The target is an SHSP domain-containing protein from unclassified Gemmatimonadota.

Target sequence: MAHGRPVGFVASPKWKPPTDIYETAGEFVLHMDIAGMRAEDFSVEFADGILTISGERTPRREGKRHYHAMEVQVGPFERRFRVPVPVNPSSIHASYEHGFLEVRLTKIPDRRSGPQSVKVT

Starting binder: GLSPEARARARAVHDELVRYYEAGDVEKFKRTYKKYYGPDDEIAGDPMYYFKKYSDYILEQLARVFANQ

All structures and outcomes here are computational predictions, and none has been measured.

The first mutant has leucine in place of the binder's Tyr37 and alanine in place of Tyr57, and is predicted to bind less well than the starting design, our baseline. Tyr57, in the fourth helix, lies against the target's Pro84, Val85 and Pro86, whereas alanine reaches only Pro86. Leu37, in the second helix, still packs against the target's Arg82 and adds a backbone hydrogen bond. Lost nonpolar contact at 57 is a plausible cause, though either edit could contribute.

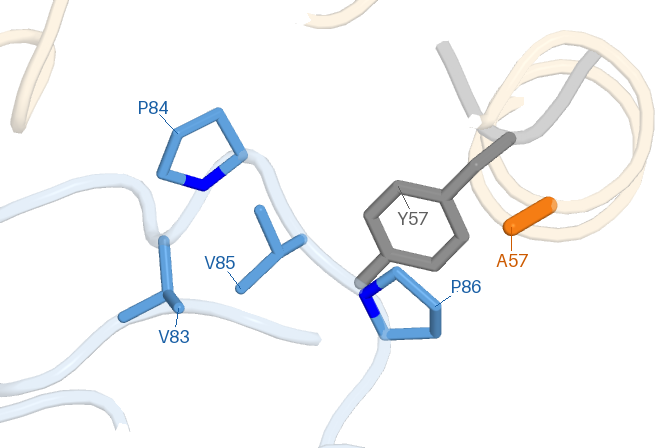
Alanine in place of Tyr57 near the target's Pro84, Val85 and Pro86, with the old side chain gray, the new one orange and target residues blue. In every panel, a dashed line is a polar contact in that particular model; the text counts only contacts that most of the models share.

With asparagine in place of Tyr33 and lysine in place of Glu42, predicted binding deteriorates sharply, and no reliable pose emerges. Tyr33 only grazes the target's Pro84. Glu42, in a binder loop, forms a salt bridge with the target's Arg79, rests against Phe81 and makes backbone hydrogen bonds with the strand residues Arg80 and Arg82. Putting a positive charge among these arginines is the likelier problem.

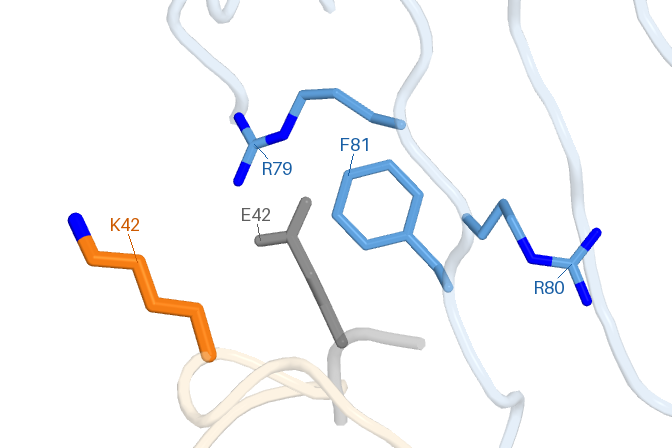
Lysine in place of Glu42, laid onto the earlier pose, with the target's Arg79, Arg80 and Phe81.

Carrying asparagine in place of Tyr37 and aspartate in place of Glu42, the binder is predicted to be severely impaired, and it cannot be placed with confidence. Aspartate keeps the charge but is one carbon shorter, so it may reach the target's Arg79 poorly. Asparagine also offers Arg82 much less surface than a tyrosine ring does.

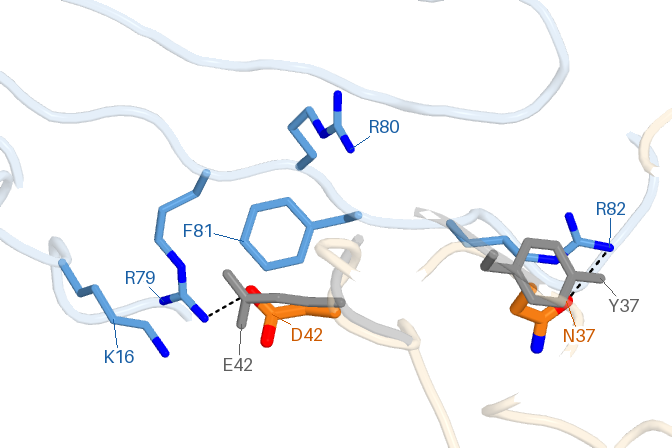
Aspartate in place of Glu42 and asparagine in place of Tyr37, with the target's Lys16 and Arg79 through Arg82.

With glutamine in place of Tyr37 and proline in place of Tyr57, interaction is expected to be strongly disfavoured, and the pose is uncertain. Two rings that lie against the target disappear together. Proline also lacks a backbone amide hydrogen and may distort the fourth helix.

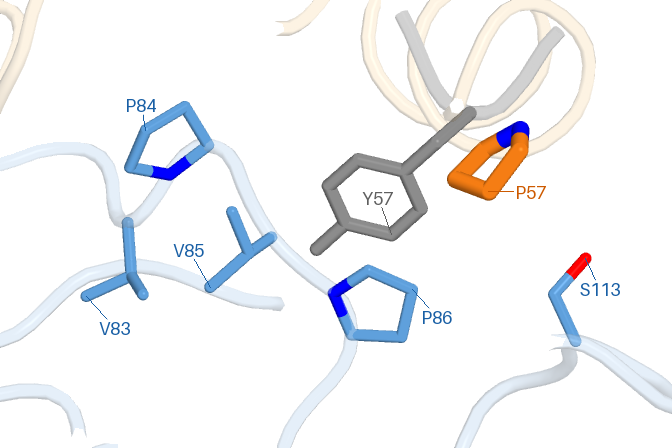
Proline in place of Tyr57, with the target's Val83 through Pro86.

Arginine in place of Tyr57 makes the binder far weaker than the baseline in the prediction, again without a dependable pose. This single edit shows that position 57 matters in its own right. The target's Pro84, Val85 and Pro86 form a nonpolar patch, which presumably suits a flat ring better than a flexible, charged chain.

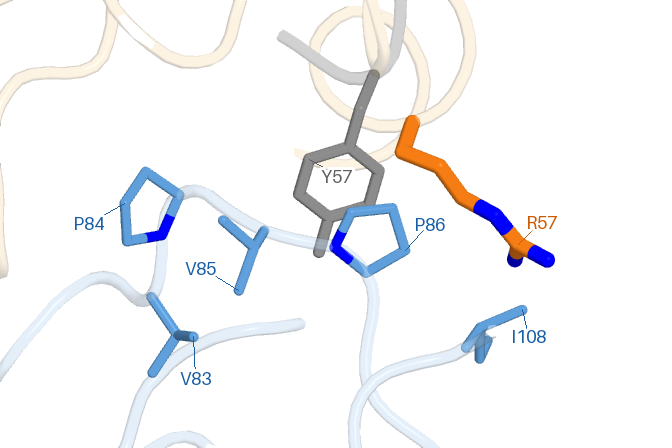
Arginine in place of Tyr57, with the target's Val83 through Pro86 and Ile108.

Isoleucine in place of Asp41, together with leucine in place of Gln61, is predicted to be a roughly neutral change. Asp41, in a binder loop, forms salt bridges with the target's Arg80 and Arg82, and isoleucine packs against them instead. Leu61, in the fourth helix, also settles against Arg82, which glutamine hardly reaches. Packing on the arginines' carbon chains may offset the lost charge pairing. The baseline stays.

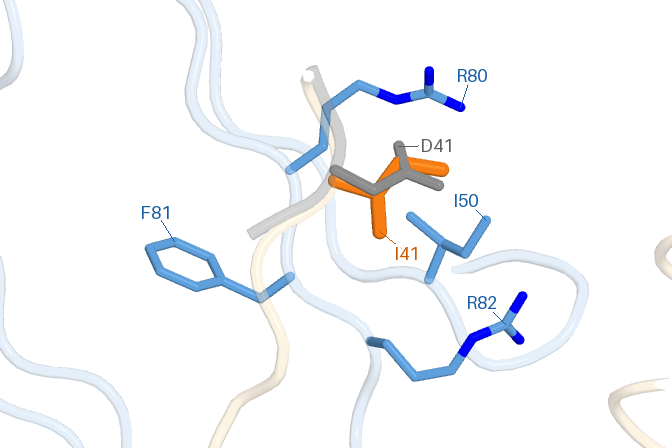
Isoleucine in place of Asp41, with the target's Ile50, Arg80, Phe81 and Arg82.

In the next mutant, glutamate in place of Asp41 and arginine in place of Asn68 are predicted to make the binder hold the target more tightly. The longer acid at 41 keeps the salt bridge to the target's Arg82, gives up the one to Arg80 and reaches Ile50. Asn68, near the end of the fourth helix, has no lasting contact, but arginine packs against the target's Asp48 and pairs with its charge. Either edit may supply the gain, and both enter the baseline.

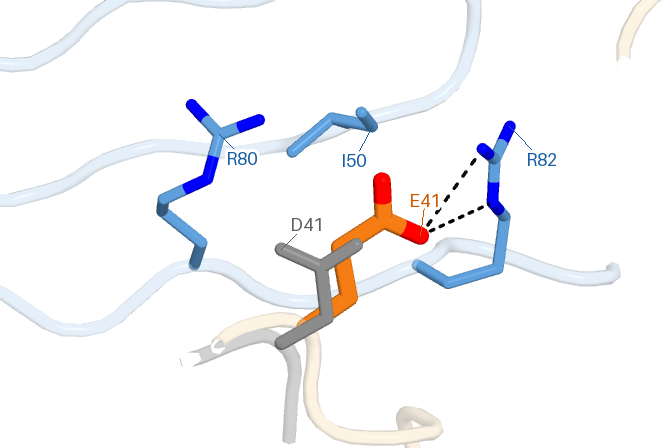
Glutamate in place of Asp41, with the target's Ile50, Arg80 and Arg82.

With lysine in place of Glu42 and asparagine in place of Tyr49, computed binding falls far below the new baseline, and no trustworthy pose is found. Tyr49, in the third helix, only brushes the target's Glu23. Lys42 has now fared badly with two different partner edits, which points toward the charge reversal beside the target's Arg79.

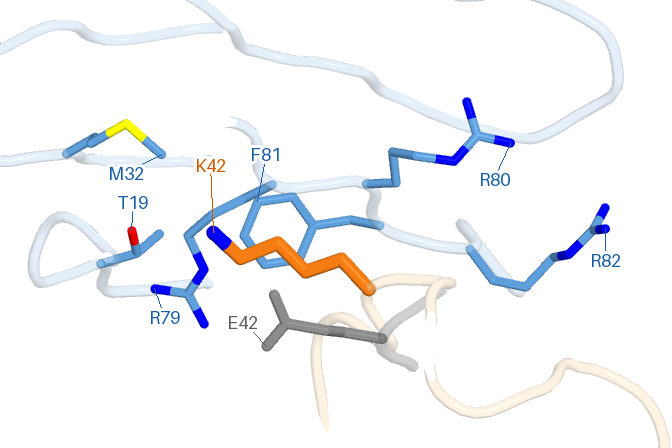
Lysine in place of Glu42, laid onto the earlier pose, with the target's Thr19, Met32 and Arg79 through Arg82.

Carrying methionine in place of Tyr54 and tryptophan in place of Tyr57, the binder is predicted to be greatly impaired. Tyr54, in the loop before the fourth helix, covers the target's Val85 and Pro86. Methionine keeps Pro86 but trades Val85 for Asp110, while tryptophan touches the same residues as Tyr57. These modest shifts do not explain so large a drop.

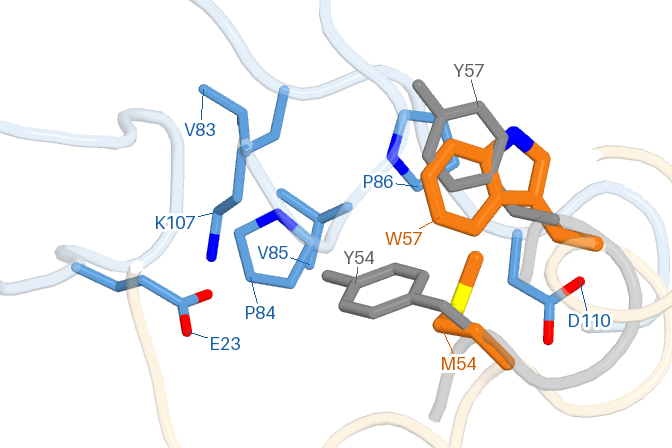
Tryptophan in place of Tyr57 and methionine in place of Tyr54, with the target's Val83 through Pro86 and Asp110.

With arginine in place of Tyr37, interaction is expected to be heavily disfavoured. The tyrosine packs against the target's Arg82, whereas its replacement brings a second positive charge close to that residue. Repulsion and lost packing probably both contribute.

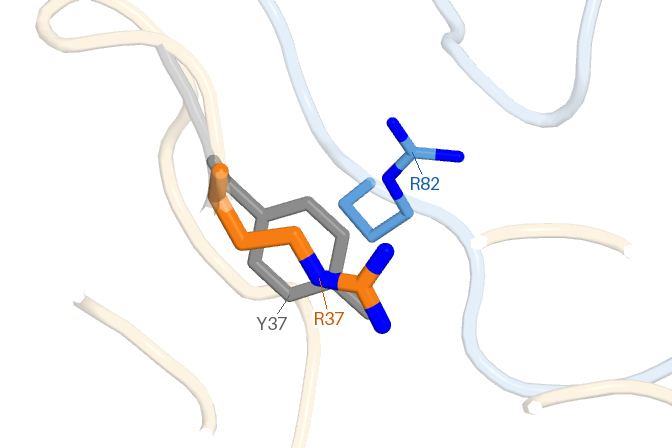
Arginine in place of Tyr37, with the target's Arg82.

Lysine in place of Glu41 leaves the binder much weaker in the prediction. Lysine still touches the target's Ile50 and also packs against Arg80, but the salt bridge to Arg82 gives way to like charges near both arginines. Since isoleucine is tolerated here in an earlier mutant, the positive charge probably costs more than the missing acid.

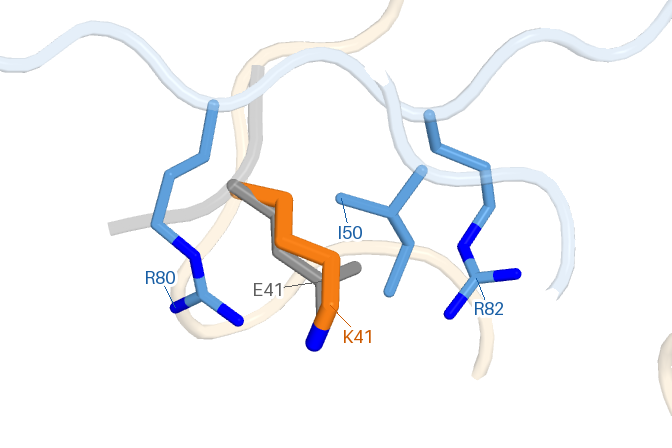
Lysine in place of Glu41, with the target's Ile50, Arg80 and Arg82.

Asparagine in place of Glu42 gives, by prediction, a far poorer binder, with no settled pose. Asparagine is shorter and neutral, so it cannot form the salt bridge to the target's Arg79. Its backbone could in principle make the same hydrogen bonds, which suggests that the glutamate side chain helps hold the loop against the target's strand.

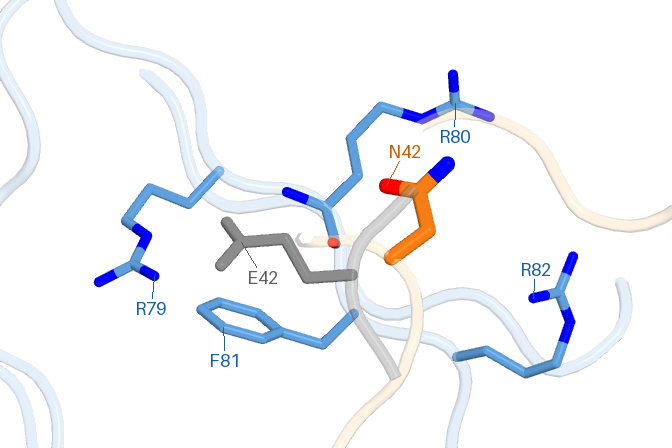
Asparagine in place of Glu42, with the target's Arg79 through Arg82.

Leucine in place of Tyr50 and tyrosine in place of Ile58 are predicted to loosen the binder's hold greatly. Tyr50, in the third helix, hydrogen bonds to the target's Glu23 and packs against Glu23, Pro84 and Val85. Leucine retains only Pro84. Tyr58 improves on isoleucine's glancing contact with Pro84, packing there and bonding to its backbone. However, the binder's Ala44 loses its contact with the target's Phe28 and its backbone bond to Arg82, so the disturbance seems to spread.

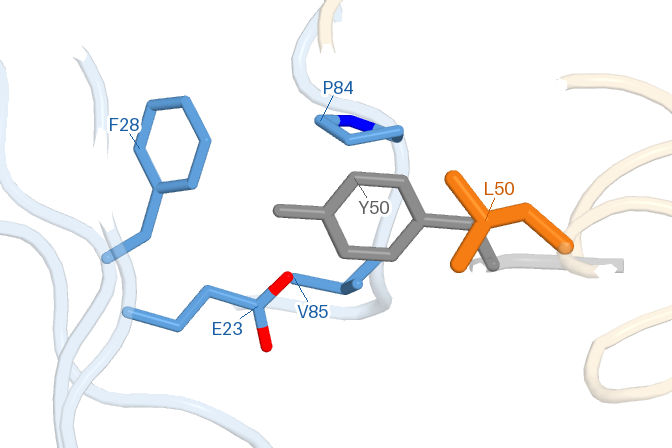
Leucine in place of Tyr50, with the target's Glu23, Phe28, Pro84 and Val85.

With alanine in place of Gly38, predicted binding improves over the baseline. This loop glycine has no stable contact, while alanine packs against the target's Arg82. The binder's Tyr37 gains a backbone hydrogen bond to Arg82, and Glu41 switches its salt bridge from Arg82 to Arg80. The methyl group may both add contact and steady the loop. Ala38 joins the baseline.

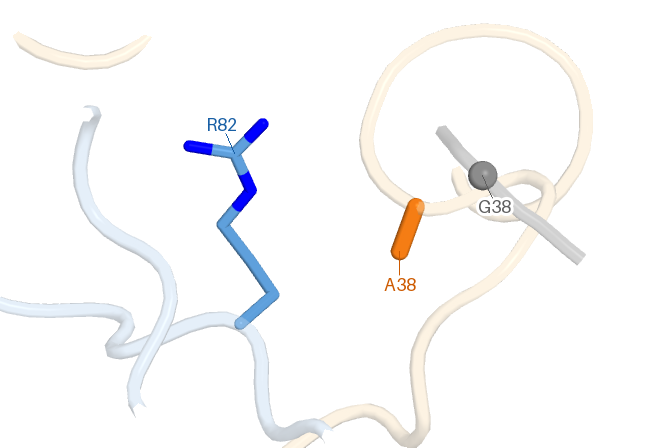
Alanine in place of Gly38, with the old binder laid onto the new pose beside the target's Arg82.

Carrying isoleucine in place of Tyr50 and phenylalanine in place of Tyr54, the binder is predicted to be weaker than the baseline. Phenylalanine preserves the packing on the target's Val85 and Pro86. Isoleucine, like leucine before it, keeps only Pro84 and loses Val85 and the hydrogen bond to Glu23. Position 50 is therefore the more likely cause.

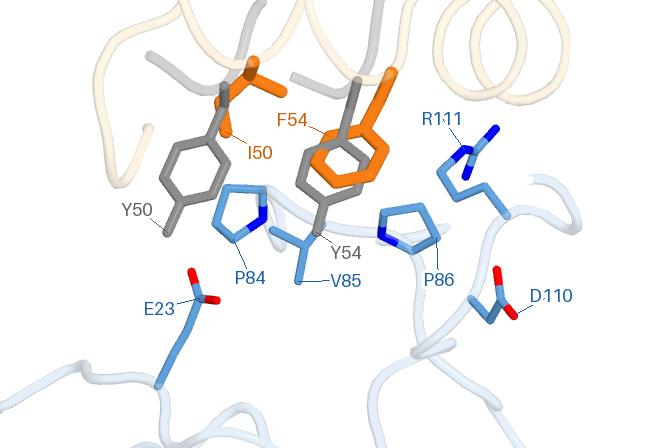
Phenylalanine in place of Tyr54 and isoleucine in place of Tyr50, with the target's Glu23, Pro84, Val85 and Pro86.

With serine in place of Gly1 and glutamine in place of Tyr36, interaction is expected to be favoured. Neither the binder's first residue nor position 36, in the second helix, touches the target consistently before or after, so the contacts do not explain the gain. Both edits are carried into the baseline.

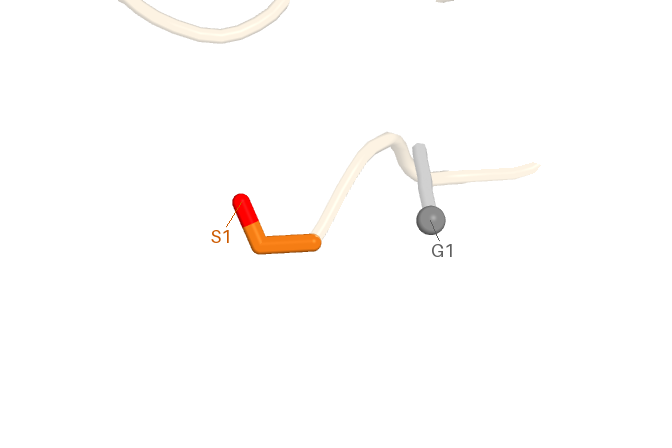
Serine in place of Gly1, with the old binder laid onto the new pose and no target residue close enough to draw.

Tyrosine in place of Glu42 makes the binder far weaker in the prediction. In this baseline, Glu42 pairs with the target's Lys16 as well as Arg79. Tyrosine keeps no lasting contact, even through its backbone, and the pose shifts. The binder's Asp40 now pairs with the target's Arg80, and Glu41 moves to Arg79, but these new salt bridges apparently cannot replace the lost anchor.

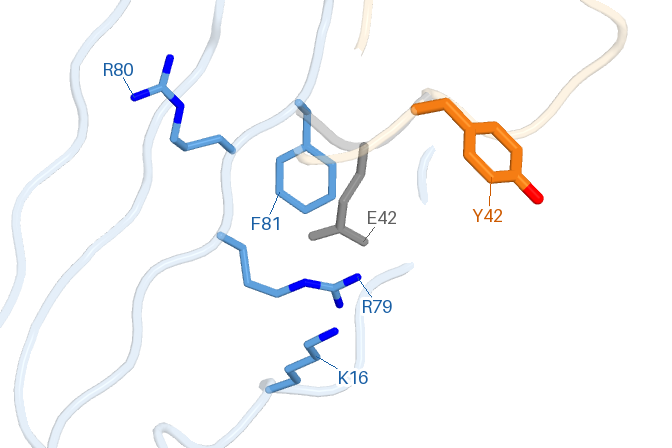
Tyrosine in place of Glu42, with the target's Lys16, Arg79, Arg80 and Phe81.

The best design overall carries Ser1, Gln36, Ala38, Glu41 and Arg68. It is predicted to bind far better than the starting design, with a confidently modelled interface.

Final binder: SLSPEARARARAVHDELVRYYEAGDVEKFKRTYKKQYAPDEEIAGDPMYYFKKYSDYILEQLARVFARQ

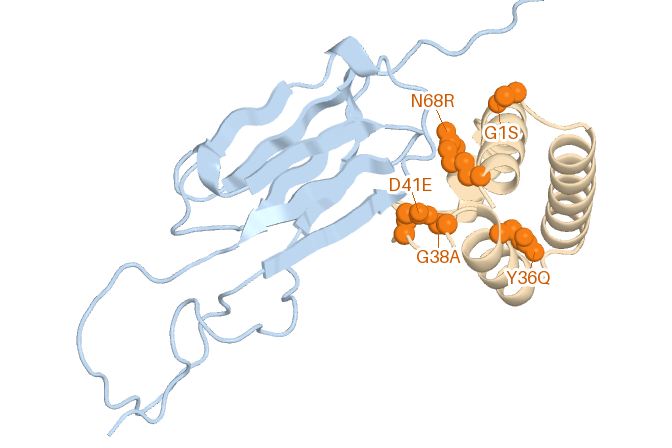
The final complex, with the target pale blue, the binder pale orange and side chains that differ from the start as orange spheres.

The predictions favour an acidic binder loop laid along the target's strand from Arg79 to Arg82. Glu42 appears to be the anchor, pairing with the target's Lys16 and Arg79 while its backbone, like that of Ala44, bonds to the strand. Every mutant that replaces it fares far worse. Position 41 is more forgiving, with glutamate reaching the target's Ile50 and the nearby arginines. Tyrosine at 37 and alanine at 38 supply packing on the target's Arg82. Positive charge at 37, 41 or 42 is to be avoided.

On the target's nonpolar stretch from Pro84 to Pro86, the predictions favour the binder's tyrosines at 50, 54 and 57. Tyr50 also bonds to the target's Glu23, which leucine and isoleucine cannot do. Phenylalanine keeps the contacts at 54, although it is never tested alone, and no mutant with a smaller, larger or charged residue at 57 matches the baseline. Positive charge does find a place at binder position 68, where arginine meets the target's Asp48, though its own share of the predicted gain is unknown.